# Side-chain swaps in a minibinder against an antitoxin-domain protein

A tyrosine in a loop is the most distinctive feature of this target site: a broad aromatic surface among mostly small residues. The target is an antitoxin Xre/MbcA/ParS-like toxin-binding domain-containing protein from Actinomycetes, and the binder is a 91-residue minibinder. Structures and binding effects alike are computed, not measured: each effect is read from how a structure prediction model judges the interface.

Target sequence: MAYRRAITLDVREVTRRLNASLGGTLVSALAGSSDTKSSHKWAKSTGPNPRPETVKRLYFAYEQWQKVSEAEGEHTARVWFIGANPWLGYDTPVNAIREGRLPEVATAAQALVDDSFSG
Starting binder sequence: MSLKEKLKKLKEEKNKLLKEIAGMKNAEDVLKFAEENGKSLQEYIADKNLFGYELMDDPEFDPEDEELKKLADEIMETMKEIPKAYAKLNQ

That tyrosine is the target's Y90. In the starting model, the binder's Y86, A87 and N90, all on helix 4, rest against it. Helix 3 covers another part of the site: L50 and Y53 meet the target's greasy I82, while D57 hydrogen-bonds to T25. Nearby, the binder's K80 sits close to the target's R98, two positive charges side by side. Each design below starts from the best design so far.

1. The swap is M79S, on helix 4. It is predicted to impair binding, so the starting design stays in place. M79 has no steady contact with the target, and the model does not settle on a position for S79. The contacts therefore do not explain the loss.

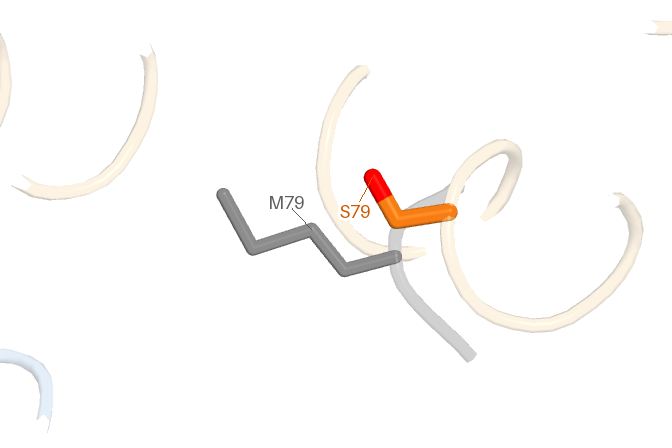
Close-up of M79S, with the old side chain in gray and the new one in orange; target residues are blue in such views, but none is close enough to be drawn here. In every panel, a dashed line is a polar contact in that particular model; the text goes by what most predictions agree on, which may be fewer bonds.

2. At the same position, the swap is M79F, which brings a large aromatic ring instead of a small polar group. It is also expected to reduce affinity and is not kept. F79 has no reliably modelled position either, so the contacts again leave the result unexplained.

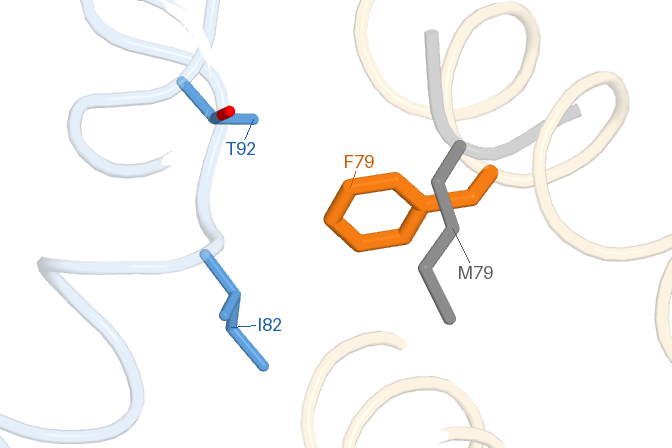
Close-up of M79F near the target's I82 and T92.

3. Two swaps come together, F61Q/K80W, one in a loop and one on helix 4. The pair is predicted to improve binding and becomes the best design so far. F61 only grazes the target's T36 and K37, and Q61 has no steady contact. K80 sits near R98 with like charge, whereas W80 lies against A29 and R98. Removing that repulsion may help, though the pair does not separate the two effects. Elsewhere, M76 gains contact with T25 and P83 with T92, while N49 loses its hold on I82 and M56 its backbone hydrogen bond to T25.

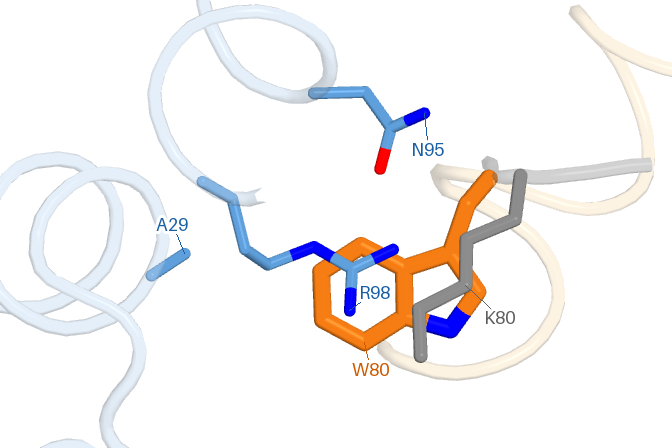
Close-up of K80W beside the target's A29, N95 and R98.

4. The swap is M56I, on helix 3. It is predicted to impair binding strongly, and the best design so far is unchanged. M56 rests against the target's T25, but I56 has no dependable position in the model. Isoleucine is shorter than methionine and branched, so it may fill this spot less well.

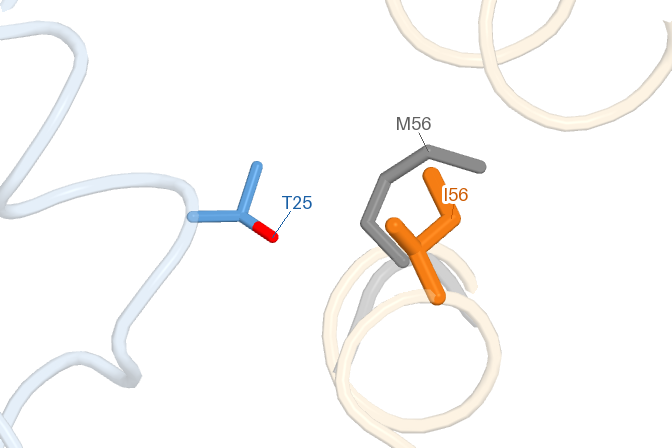
Close-up of M56I at the target's T25.

5. The swap is E54N, also on helix 3. It is expected to reduce affinity greatly and is set aside. Neither E54 nor N54 makes steady contact with the target, so the contacts offer no reason for so large a drop.

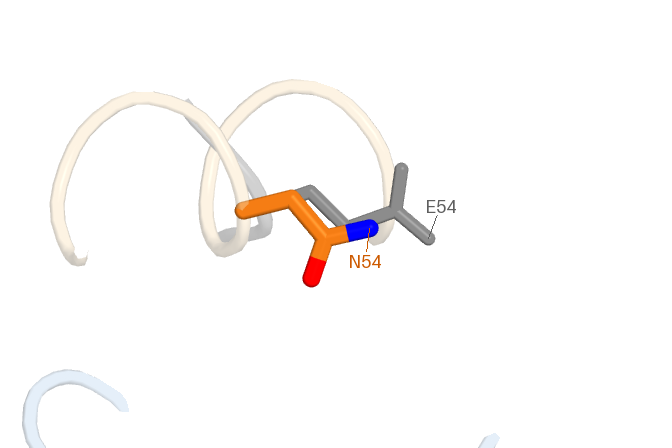
Close-up of E54N, with no target residue close enough to be drawn.

6. Three swaps are combined, E54N/M56I/P83N. Together they are predicted to impair binding, and the best design so far stands. N54 remains without steady contact, I56 has only a slight touch on T25 where M56 sits firmly, and N83 has a looser hold on T92 than P83, with a light touch on I82. The weaker contacts fit the result, but the trio cannot say which swap matters most.

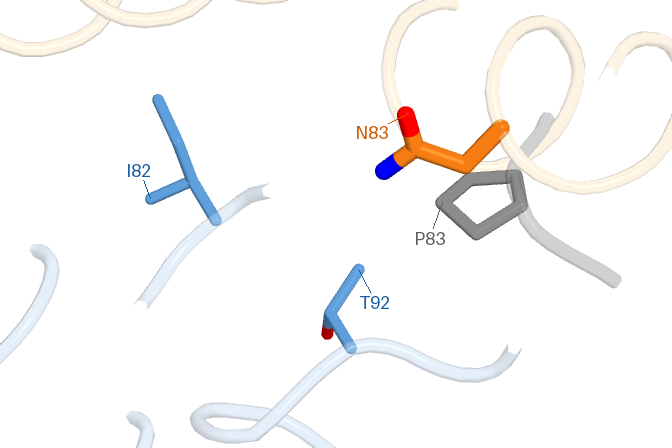
Close-up of P83N near the target's I82 and T92.

7. The swap is W80S, on helix 4. It is expected to reduce affinity by a wide margin and is not carried forward. W80 lies against the target's A29 and R98, while S80 reaches nothing steadily. Serine has no charge to repel R98, so a neutral side chain alone is apparently not enough; the broad aromatic surface seems to matter. D57 gains a hydrogen bond to the backbone of G24, without rescuing the design.

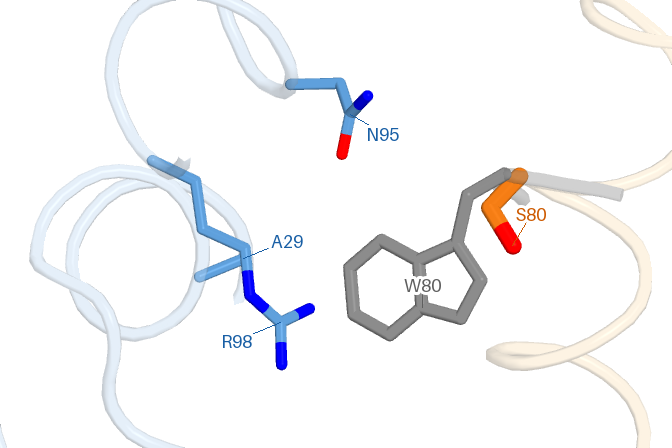
Close-up of W80S beside the target's A29, N95 and R98.

8. The pair here is Q42H/N90M, at helix 3 and helix 4. It is predicted to impair binding and is dropped. H42 keeps the side-chain hydrogen bond that Q42 makes to the backbone of A84, and adds contact with G83 and A84. M90 still rests against Y90, as N90 does. Nothing in these contacts accounts for the loss, and the pair does not show which swap causes it.

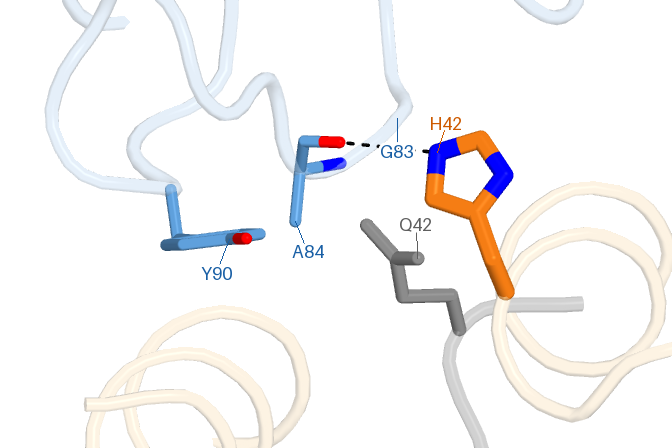
Close-up of Q42H near the target's G83, A84 and Y90.

9. The pair is E54N/M76L. It is expected to reduce affinity greatly, so the best design so far remains. M76, on helix 4, sits against the target's T25, but neither L76 nor N54 is placed reliably. Since E54N alone is already predicted to be very harmful in this same design, M76L cannot be blamed with any confidence.

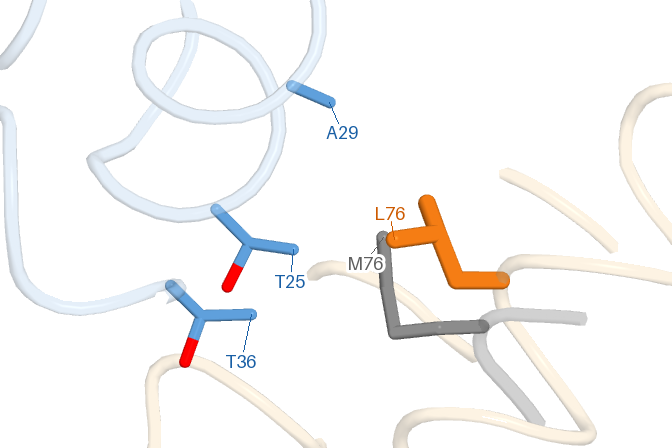
Close-up of M76L around the target's T25, A29 and T36.

10. The swap is D57L, on helix 3. It is predicted to impair binding severely and is not kept. D57 touches G23 and hydrogen-bonds to T25, both to its backbone and to its side chain. L57 has no trustworthy position. Leucine's side chain cannot form hydrogen bonds, which probably explains much of the loss.

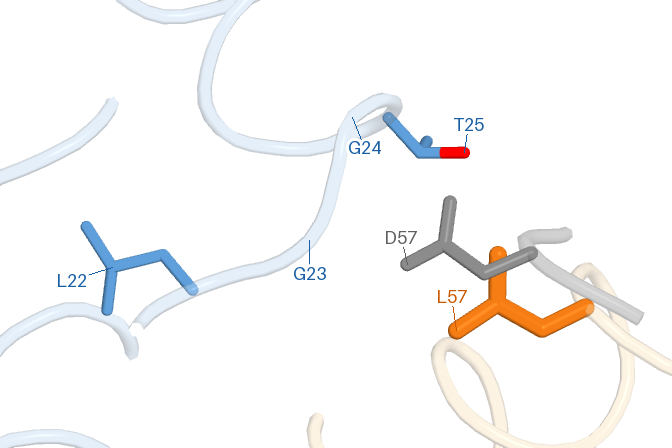
Close-up of D57L near the target's L22, G23, G24 and T25.

11. Three helix 3 swaps arrive together, Q42H/A46V/E54N. The trio is expected to enhance affinity and becomes the best design so far. H42 keeps the hydrogen bond to the backbone of A84 and also rests against that residue. V46 sits on I82, which A46 only brushes, and the larger hydrophobic side chain plausibly suits it. N54 still has no steady contact. Elsewhere, M76 reaches A29, the backbone of W80 hydrogen-bonds to N95, and K84 meets D91. The credit belongs to the trio, not to any one swap.

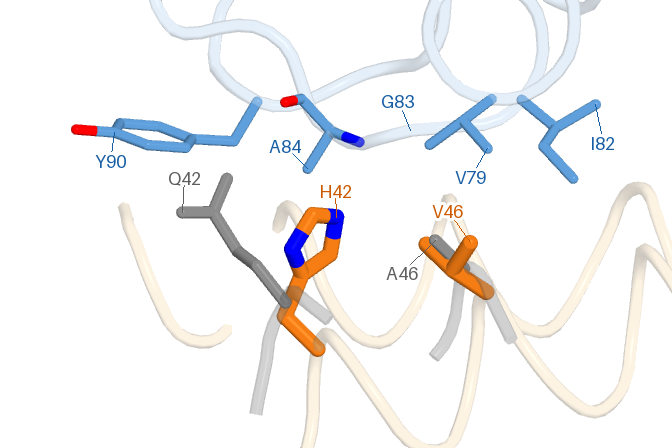
Close-up of Q42H and A46V with the target's V79, I82, G83, A84 and Y90.

12. The pair is D57G/Y86W. It is predicted to impair binding strongly and is discarded. D57 holds G23 and T25 as before, and Y86 lies against A84; neither G57 nor W86 has a firm position. Glycine has no side chain to replace the aspartate's hydrogen bonds, a likely part of the loss, but the share due to Y86W is unknown.

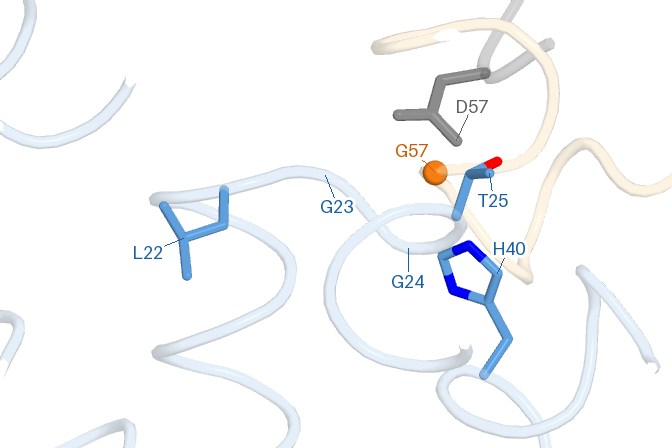
Close-up of D57G, laid onto the earlier design's pose, near the target's L22, G23, G24, T25 and H40.

13. The swap is L50Q, on helix 3. It is expected to reduce affinity greatly, and the best design so far holds. Both L50 and Q50 rest against I82, so contact alone does not tell them apart; a polar amide is probably a poorer partner for this greasy residue. H42 gains contact with G83 and N49 with I82, but W80 loses its backbone hydrogen bond to N95, and K84 its contact with D91.

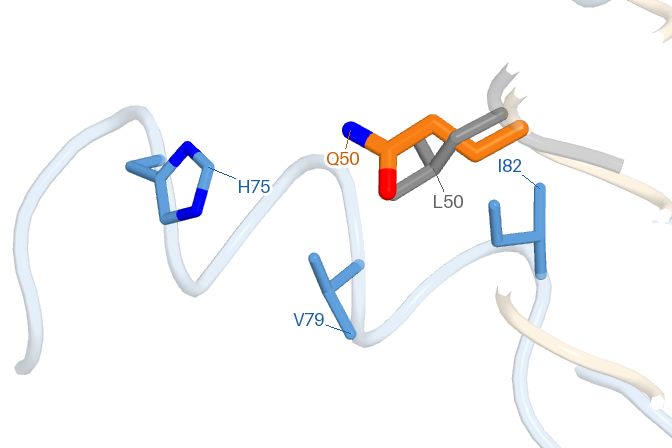
Close-up of L50Q near the target's H75, V79 and I82.

14. The pair is Y53F/Q61F, the second restoring the starting residue. It is predicted to impair binding by a large margin and goes no further. F53 keeps every neighbor of Y53: T25, L26 and I82. F61 touches T36 and K37 only lightly. Phenylalanine lacks tyrosine's hydroxyl, which may matter, but the pair leaves this open. M76 also loses A29 and T36, and W80 its backbone hydrogen bond to N95, while V46 gains V79, P63 gains K37 and W80 gains A29.

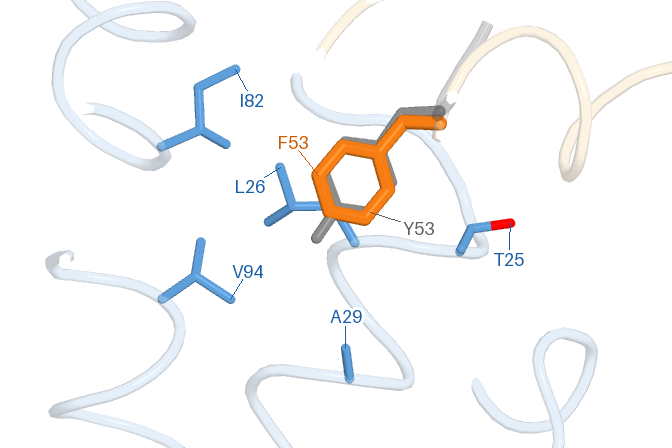
Close-up of Y53F among the target's T25, L26, A29, I82 and V94.

15. The swap is N90M, on helix 4. It is expected to reduce affinity greatly and is left out. N90 rests against Y90, while M90 has no settled position. Losing the polar amide may be the cost. This result also makes N90M a suspect in the earlier pair with Q42H, although the surrounding design has since changed.

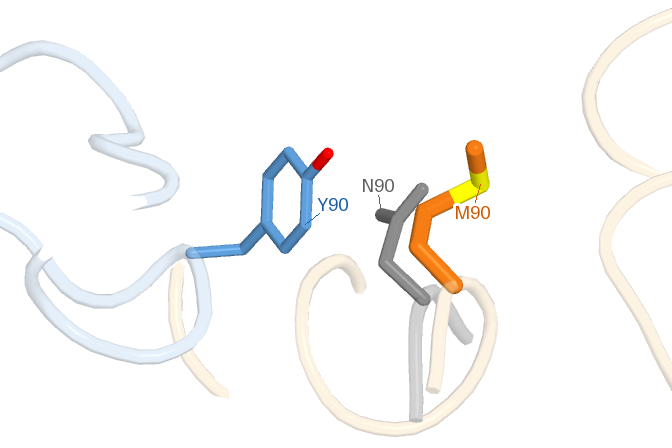
Close-up of N90M, laid onto the earlier design's pose, at the target's Y90.

16. Three swaps come together, H42F/L50W/D73Q. They are predicted to impair binding severely, and the best design so far is retained. H42 has its hydrogen bond to the backbone of A84, L50 its contact with I82, and D73 a faint touch on S34 and T36. None of the replacements is placed reliably. Phenylalanine's side chain cannot make the hydrogen bond that H42 does, a plausible part of the loss, but the three effects cannot be separated.

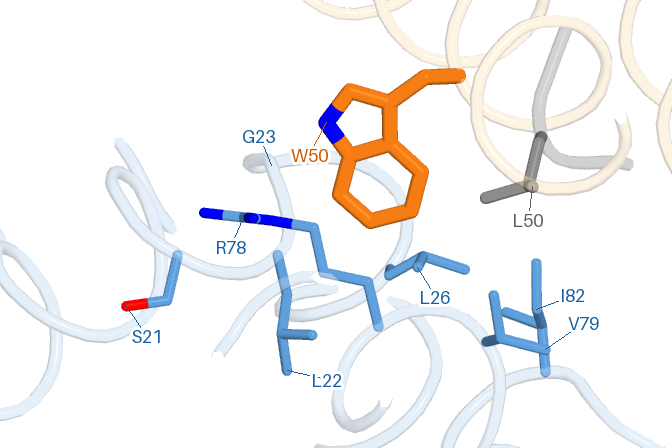
Close-up of L50W near the target's S21, L22, G23, L26, R78, V79 and I82.

17. The swap is P83N, on helix 4. It is expected to enhance affinity by a large margin and becomes the best design so far. P83 and N83 both rest against T92, and asparagine's polar side chain may suit that polar residue better. H42 gains G83, the backbone of M56 gains a hydrogen bond to K37, and W80 gains A29. M76 loses A29 and T36, and W80 its backbone hydrogen bond to N95. This mixed exchange does not explain the size of the gain.

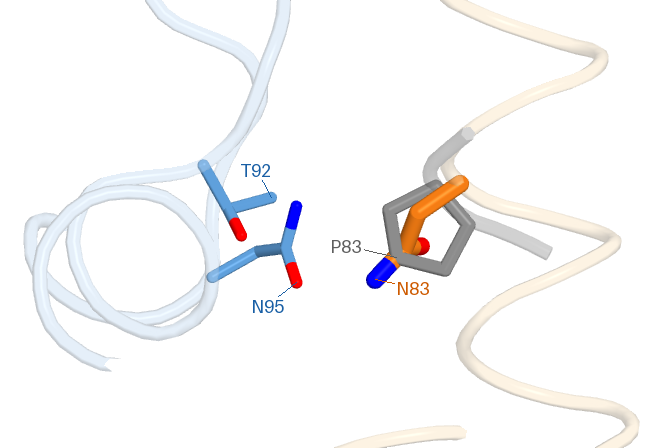
Close-up of P83N near the target's T92 and N95.

The overall best is this P83N design, which also carries Q42H, A46V, E54N, F61Q and K80W. Its binding is predicted to be far better than the starting design's, and its modelled interface is confident.

Best binder sequence: MSLKEKLKKLKEEKNKLLKEIAGMKNAEDVLKFAEENGKSLHEYIVDKNLFGYNLMDDPEQDPEDEELKKLADEIMETMWEINKAYAKLNQ

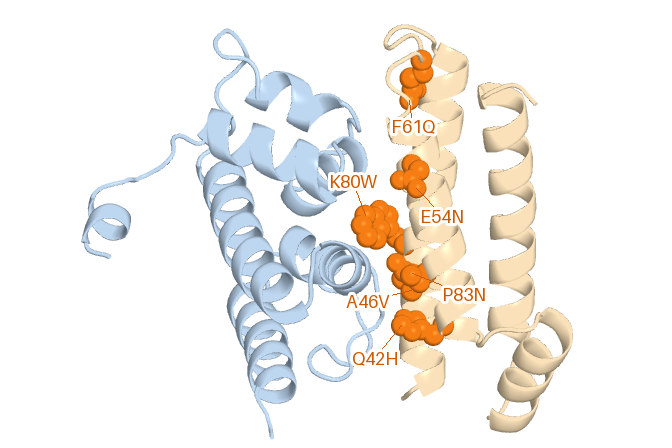
The whole complex, with the target in pale blue, the binder in pale orange, and the side chains that differ from the start as orange spheres.

What does this target want from a binder? The predictions favor a hydrophobic patch on helix 3 facing I82: leucine at 50, tyrosine at 53 and, more tentatively, valine at 46. They favor methionine at 56 and aspartate at 57, whose hydrogen bonds hold T25. Histidine at 42 looks suitable beside A84, though it was never tested alone.

On helix 4, they favor a broad, uncharged aromatic at 80, against A29 and R98, and asparagine at 83, by T92, and at 90, by Y90. The case for keeping Y86 and M76 is weaker, because their swaps came only in combinations.

The predictions advise against a positive charge or a small side chain at 80, a polar one at 50, loss of the acid at 57, and methionine at 90. Positions without steady contact still deserve care: both swaps at M79 are predicted to hurt, and E54N is harmful alone yet part of a successful trio.